Sequence variants of a minibinder against a helix-turn-helix regulator

The target is a helix-turn-helix transcriptional regulator from Cyclobacteriaceae, possibly just one domain of it.

Target sequence: MIQTANKKCVKINTEEHSNSAANRINANFLELLESQFPIIDLRNTLKLRSASDFAQKLDIHVNHLNRSVKAINNKPTSVIIRGRILAESKRLLKQTDWNVSEIAYALGFTEVTHFNNFFKKAMNMNPSQFRKSLNENRKHKT

Starting binder: PEENLTEEERILKQAKEDYEFDLQDLKDAEGGFGIPSESYVERFRILKRALEAGDVEALKELLENN

Backbone model:
């Protein structure tokens, strides 16, 4: 009987849906993340860039955020954040004439070398190489 | 049984996962993705020590905390 109750509590593991809090936290996180994009000018740089930044803004512990996000997305919070920043960096390299330093600072990096390392780790090429490859592939640009 | 994990094994598994999240967040901070708070770093130290010691009760409290 008590064991049965514990086995029904095991449904908690399969139903990360008790998780109505986790669903709400994840939805609020994703909305807050996306609200910062697109970066449209150099005066308004990206502000929230780490799991701790989002947790503070959402007024929850970072572990609670991380667990909620993983439960819903099956990915770490930091991976989702980095993925969105990477996507924006690629967009800026493609769609603006901003130099690599300007893009780095617009995305909230205090050091251009941090941005270069981040981008190269994710893309296996530096930002300048990426932009050059896009221009070569965009023959219709002329 | 839930994949034959004891409660202690489940706590250890979850604590190791949280530790890996924290390691990645700290690496991101070194890579320029923010500055971790003092309370974050302190909780990370406590988690690391508890894992190294196999201190399941300390880990349980950390996982249940706010």
């Amino acid at each position: 009987m008590i064991q049965t109750a514990n086995k029904k509590c095991v449904k908690i593991n399969t139903e990360e849906h008790s998780n109505s809090a986790a669903n709400r936290i994840n939805a609020n996180f994703l909305e807050l993340l996306e609200s910062q994009f697109p970066i449209i000018d150099l005066r308004n740089t990206l502000k929230l860039r780490s799991a701790s930044d989002f947790a503070q803004k959402l007024d929850i512990h970072v572990n609670h955020l991380n667990r909620s996000v993983k439960a819903i997305n099956n990915k770490p919070t930091s991976v989702i954040i980095r993925g969105r920043i990477l996507a924006e960096s690629k967009r800026l390299l493609k769609q603006t004439d901003w130099n690599v330093s300007e893009i780095a600072y617009a995305l909230g990096f205090t050091e251009v070398t941090h941005f270069n390392n981040f981008f190269k780790k994710a893309m296996n090429m530096n930002p300048s190489q990426f932009r050059k490859s896009l221009n070569e592939n965009r023959k219709h640009k002329t | 049984p839930e994949e034959n994990l004891t409660e202690e094994e489940r706590i250890l598994k979850q604590a190791k996962e949280d530790y890996e999240f924290d390691l990645q967040d700290l690496k991101d901070a070194e890579g320029g993705f923010g500055i971790p708070s003092e309370s974050y770093v302190e909780r990370f130290r406590i988690l690391k020590r508890a894992l190294e010691a196999g201190d399941v009760e300390a880990l349980k409290e950390l996982l249940e905390n706010n």

All structures and outcomes here are computed predictions, not measurements, and real binding may differ.

Trial 1. Is there any binding benefit from D22->M? Result: No predicted benefit, and no harm. On the binder's first helix, D22 only grazes the target's N63, and methionine does the same. With so little contact, trading a charge for a hydrophobic side chain seems to matter little. The starting design remains the incumbent.

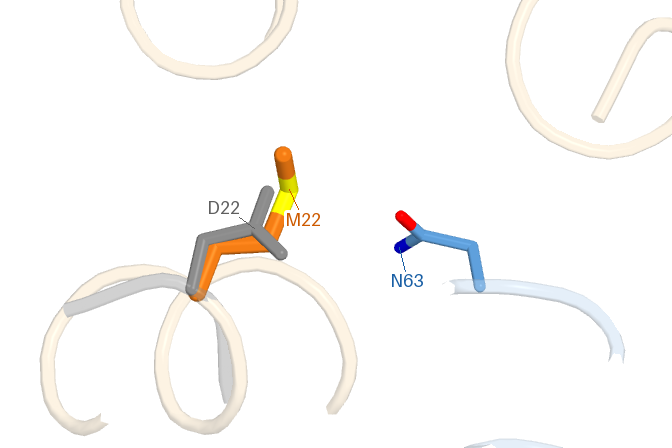
D22->M beside target N63, with the old side chain in gray, the new one in orange and the target residue in blue. Here and below, any dashes link polar atoms that lie close in one sampled model; the discussion ignores those that don't recur across predictions.

Trial 2. If we make L62->W, do we lose affinity? Result: No, we gain a great deal of predicted affinity. On the binder's third helix, L62 has no stable contact with the target, whereas tryptophan rests against target N63. Binder D22 now hydrogen bonds to that same asparagine. The broad indole ring probably spans a gap that leucine cannot. This variant becomes the incumbent.

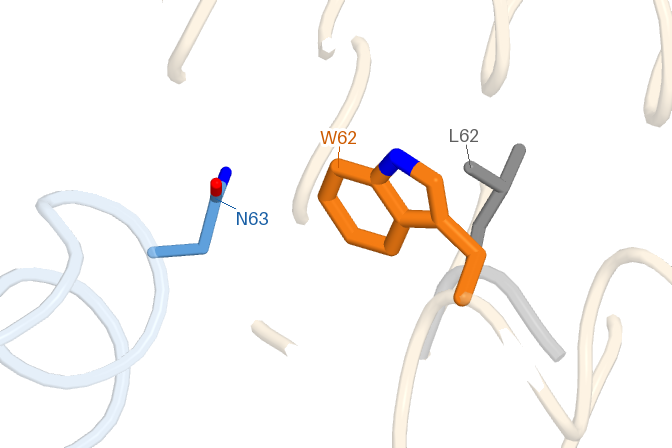
L62->W, shown with target N63.

Trial 3. Does F21->Q + R43->S + N66->H weaken or strengthen the binder's grip? Result: It strengthens the predicted grip. On the first helix, F21 lies against target N66, K70 and P76, while glutamine keeps only the N66 contact. On the second, R43 leans on target H61, while serine just brushes target N63. At the binder's C-terminus, histidine turns glancing contacts into packing against target H61 and N63, plus backbone hydrogen bonds with target H64 and R67. Elsewhere, binder D25 gains a hydrogen bond to target N66, binder E17 loses its salt bridge to target K70, and binder D18 comes off target N63. This trial alone cannot apportion the credit, and all three mutations carry forward.

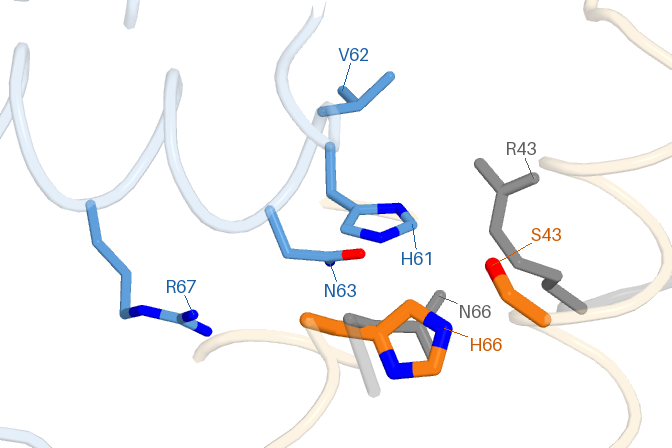
N66->H and R43->S, with target H61, V62, N63 and R67.

Trial 4. How does the Q21->F variant compare with the incumbent in affinity? Result: It is predicted to fall short. Restoring phenylalanine recovers contact with target K70 and P76, and binder D18 returns to target N63. However, binder H66 loses its packing on target H61 and its backbone bond with target H64. The ring may seat the first helix in a way that costs contacts elsewhere, which suggests that glutamine contributes to the previous gain. Q21 stays.

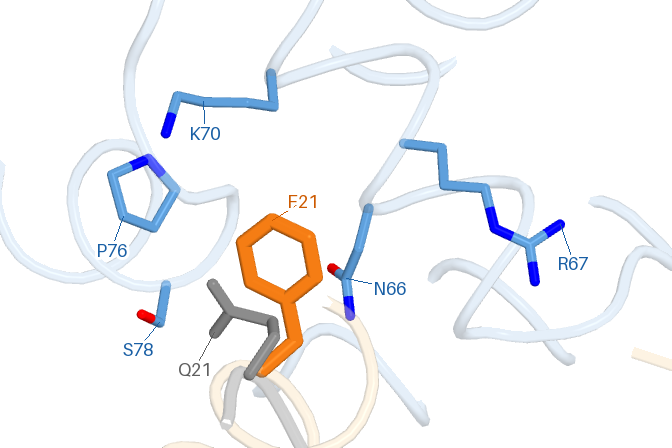
Q21->F among target N66, R67, K70, P76 and S78.

Trial 5. Judge the F33->Y variant: does binding drop? Result: Yes, predicted binding drops. From the loop after the binder's first helix, F33 nestles against target R82, I85, F109 and F118. Tyrosine keeps R82 and F118 but loses I85 and F109. Its hydroxyl is probably a poor fit for this largely hydrophobic patch, since burying a polar group without a partner is costly. The incumbent keeps F33.

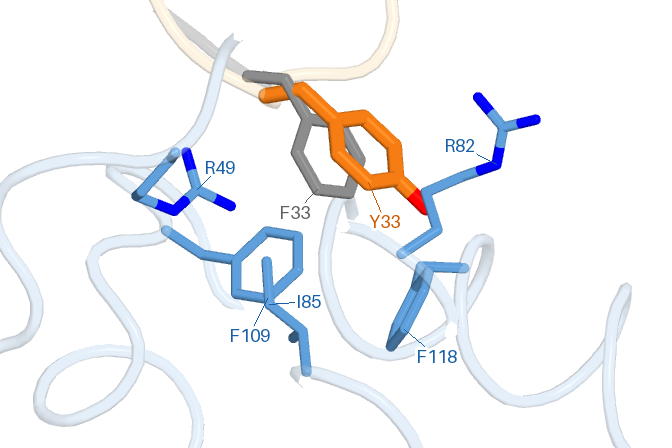
F33->Y, with target R49, R82, I85, F109 and F118.

Trial 6. Does H66->S bring any binding benefit? Result: Neither benefit nor harm is expected. At the binder's last position, serine retains the packing on target H61 and the backbone bond to target R67. It gives up target N63 and H64 but adds a hydrogen bond to R67, while binder Q14 slips off that arginine. The exchanges appear to cancel, and the incumbent stands.

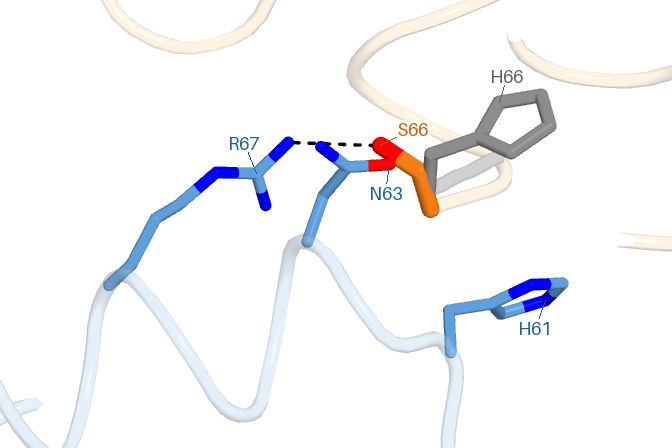
H66->S near target H61, N63 and R67.

Trial 7. If we make Q21->F + D22->M + H66->N, do we lose affinity? Result: Yes, computed affinity falls. Phenylalanine again reaches target K70 and P76, but methionine cannot keep aspartate's hydrogen bond to target N63, and binder W62 leaves that residue too. The terminal asparagine touches target H61 and makes a backbone bond to N63, without histidine's bonds to target H64 and R67. Binder N65 also loses its backbone bond to H61. Q21->F is unfavorable alone, so the other mutations need not be to blame. None is kept.

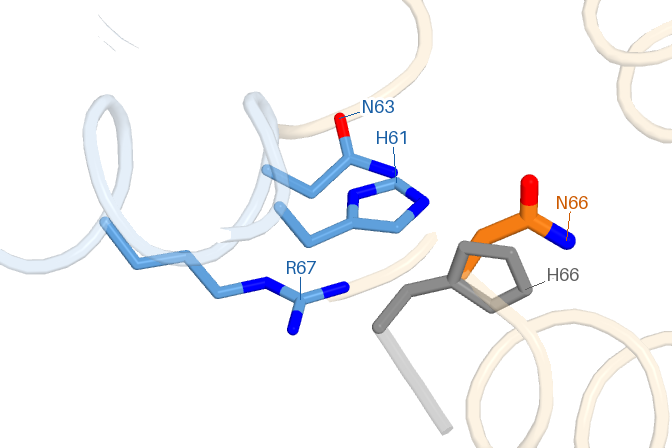
H66->N, with target H61, N63 and R67.

Trial 8. Does D22->Q loosen or tighten the binder's hold on the target? Result: It greatly loosens the modelled hold. Glutamine still hydrogen bonds to target N63, and binder H66 gains a backbone bond there. Yet binder D25, N65 and H66 lose their hydrogen bonds with target N66, H61 and H64, respectively. Lost charge is an incomplete explanation, because methionine is tolerated in the starting design. Perhaps keeping the N63 bond with a longer side chain nudges the rest of the binder out of place. D22 stays.

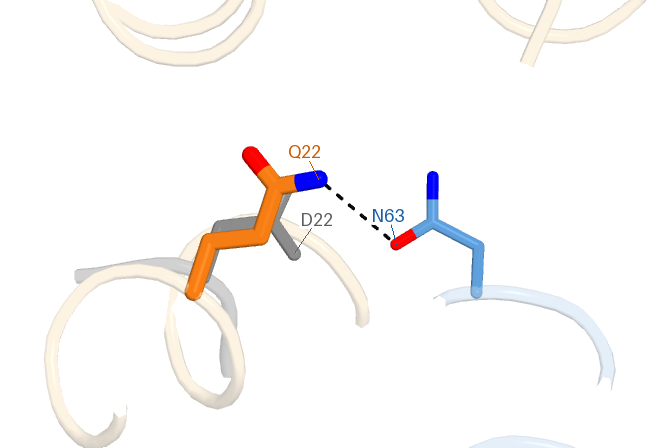
D22->Q next to target N63.

Trial 9. Where does Q14->D + G32->W + F33->Y stand against the incumbent in affinity? Result: It is predicted to fall far short. In the incumbent, Q14 on the first helix rests on target R67, the G32 backbone hydrogen bonds to target R49, and F33 occupies the hydrophobic patch. The variant cannot be placed reliably on the target, so its contacts are unknown. F33->Y is already unfavorable alone, and replacing a flexible glycine with bulky tryptophan may add strain. The incumbent is unchanged.

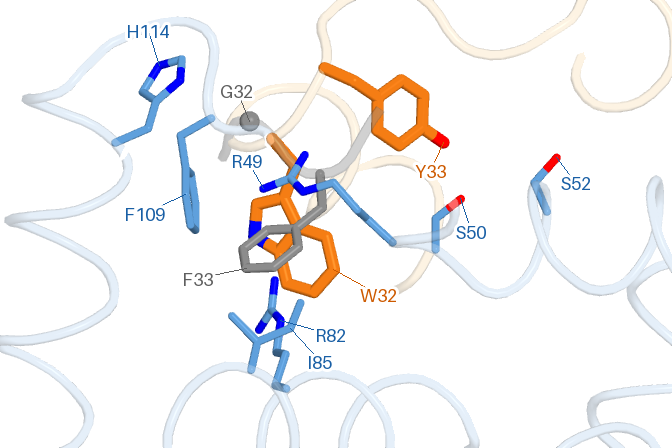
F33->Y and G32->W, laid onto the incumbent's pose, with target R49, S50, S52, R82, I85, F109 and H114.

Trial 10. Consider the R10->Q variant: does binding drop? Result: No, predicted binding holds steady. Neither arginine nor glutamine makes lasting contact with the target from this spot early in the first helix, which probably explains the tolerance. Binder Q14 loses its contact with target R67 at no evident cost. The mutation is not carried forward.

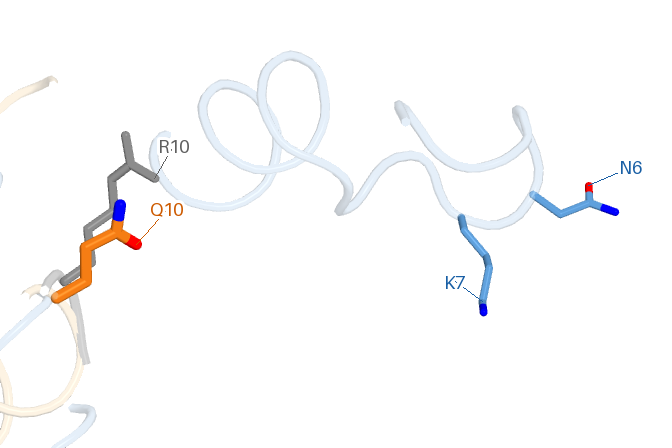
R10->Q, shown with target N6 and K7.

Trial 11. Any binding benefit from E7->D + I11->L + L63->Y? Result: None, the combination is a predicted liability. Binder positions 7 and 11, on the first helix, have no consistent target contact before or after, and position 63, on the third, only skims target R67 either way. The changes show up elsewhere. Binder Q14 and D18 lose their packing and salt bridge with R67. Binder D25 switches its hydrogen bond from target N66 to S78, binder Y40 bonds to target N66, and binder Q21 reaches target P76. Letting go of R67 may outweigh the new contacts, though no single mutation can be blamed. All three are dropped.

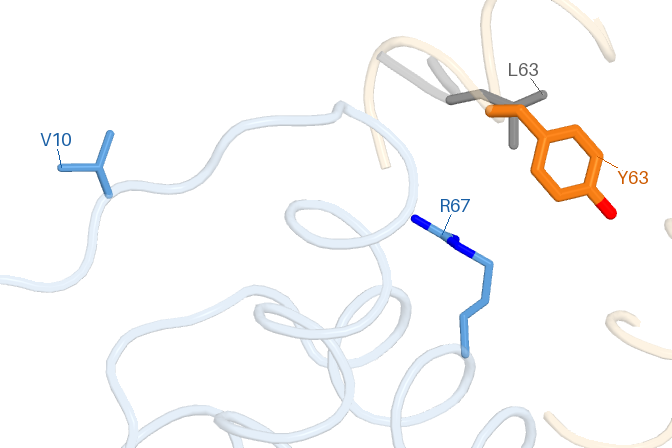
L63->Y, with target V10 and R67.

Trial 12. Do we give up affinity by making I11->V + G32->R + G34->N? Result: Yes, predicted affinity falls sharply. In the incumbent, I11 makes no regular target contact, while in the loop G32 bonds through its backbone to target R49 and G34 lightly touches it. No trustworthy pose emerges for the variant, so contacts cannot explain the fall. Glycine allows backbone angles that most residues resist, and this loop may need that freedom to present F33. The incumbent stays.

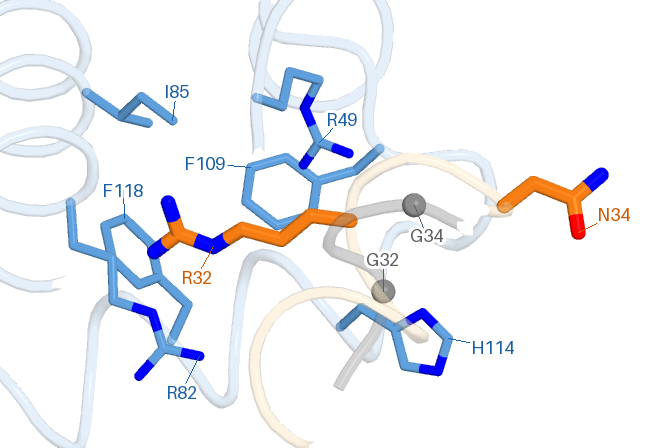
G32->R and G34->N, laid onto the incumbent's pose, with target R49, R82, I85, F109, H114 and F118.

Trial 13. Is the binder's grip weaker or stronger with G34->D? Result: It is expected to be weaker. Where glycine grazes target R49, aspartate sits against target S50 and hydrogen bonds to it. The backbone bond to R49 passes from binder G32 to F33, which also packs against that arginine. These contacts do not explain the decline, though the rearranged loop may be strained. G34 is retained.

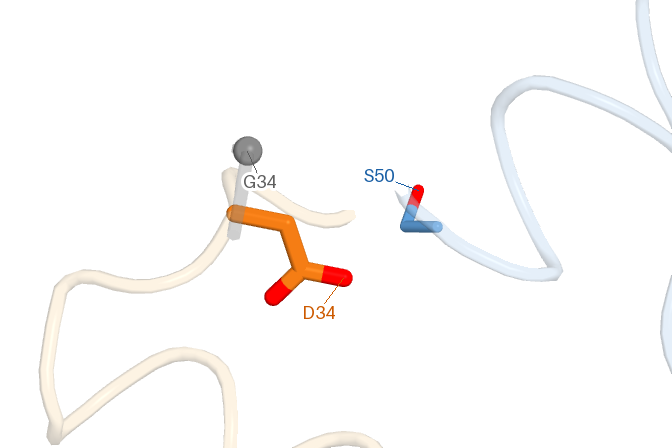
G34->D beside target S50.

Trial 14. How does D25->E measure up to the incumbent in affinity? Result: It is predicted to outperform it. On the first helix, D25 hydrogen bonds to target N66. Glutamate instead settles against target S52 and bonds to both its side chain and its backbone. Binder Q21 also gains packing on target P76 and a hydrogen bond to the backbone of target T77, while binder N65 and H66 release target H61. The charge is the same, so the extra reach of one methylene probably accounts for the gain. This variant becomes the incumbent.

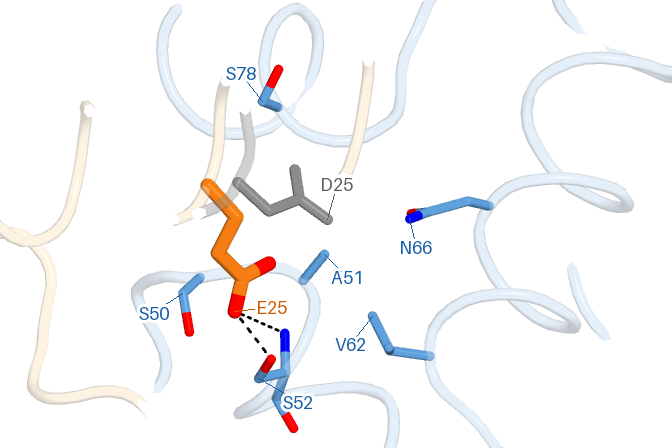
D25->E among target S50, A51, S52, V62, N66 and S78.

Trial 15. Take the H66->N variant: does binding decline? Result: No, computed binding stays about level. Histidine's packing on target N63 and backbone bond with target H64 give way to a backbone bond to target R67. As with serine earlier, the binder's terminus seems able to swap one polar arrangement for another. The incumbent keeps H66.

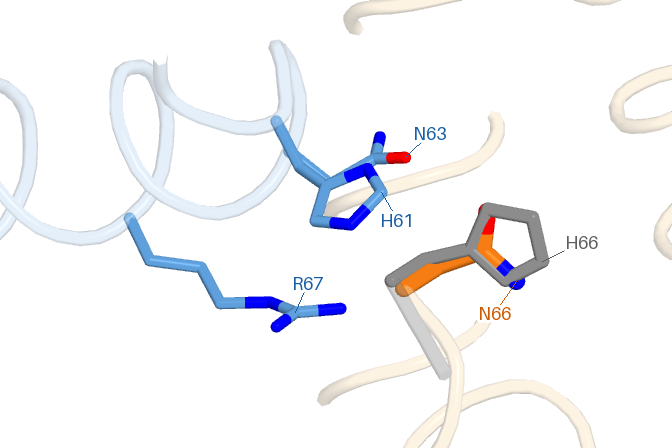
H66->N near target H61, N63 and R67.

Trial 16. Does binding benefit from Q14->M? Result: No, it is a predicted liability. Glutamine lies against target R67, whereas methionine hardly meets it, although binder D18 and E25 gain packing on target N63 and A51, respectively. A polar amide may suit the arginine's surroundings better than a hydrophobic chain. The lost contact alone is not a sufficient reason, since it also disappears without penalty in trials 6 and 10. Q14 stays.

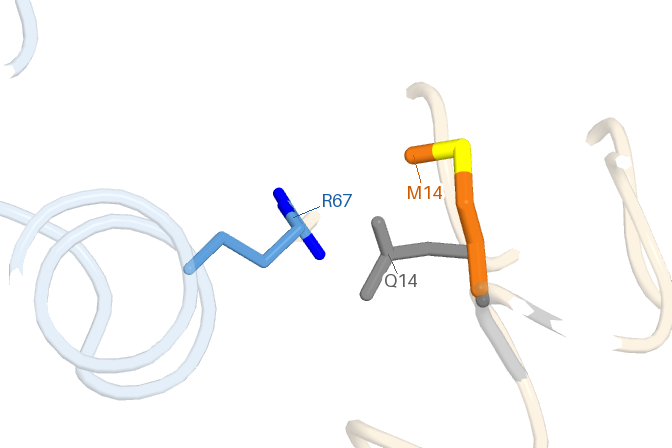
Q14->M next to target R67.

The best design overall comes from trial 14. It carries F21->Q + D25->E + R43->S + L62->W + N66->H, and its predicted binding is far better than that of the start, with a confidently modelled interface.

Final binder: PEENLTEEERILKQAKEDYEQDLQELKDAEGGFGIPSESYVESFRILKRALEAGDVEALKEWLENH

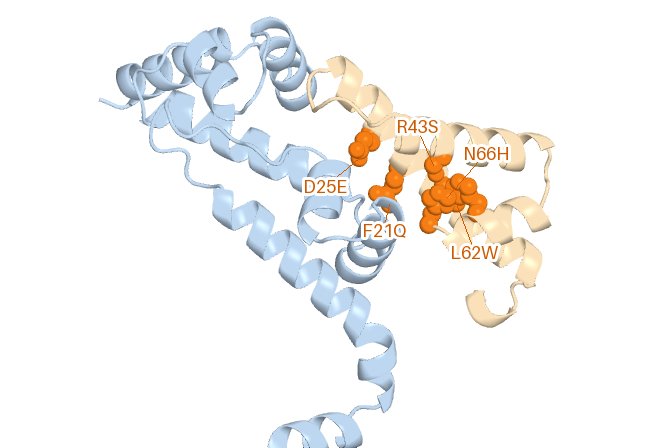
The final complex, with the target in pale blue, the binder in pale orange and the side chains that differ from the start as orange spheres.

So what does this target want from a binder? The predictions favor a polar, acidic face on the first helix. Binder Q14 and D18 meet target R67, binder D22 bonds to target N63, and binder D28 forms a salt bridge with target R82. Glutamine is preferred to phenylalanine at binder position 21, beside target N66, P76 and T77. Length appears to matter: glutamate at 25 reaches target S52, while short aspartate at 22 fares far better than glutamine.

Around that face, the predictions favor aromatic rings. Binder F33 covers the patch formed by target R49, R82, I85, F109 and F118, and binder W62 lies against target N63. Binder Y40, never varied, rests on target V62. The binder's terminal H66 meets target N63 and H64, but serine or asparagine does about as well.

The predictions argue against tyrosine at binder position 33, methionine at 14 and aspartate at 34. They also support keeping binder G32, whose backbone bonds to target R49, although it is only ever replaced alongside other mutations.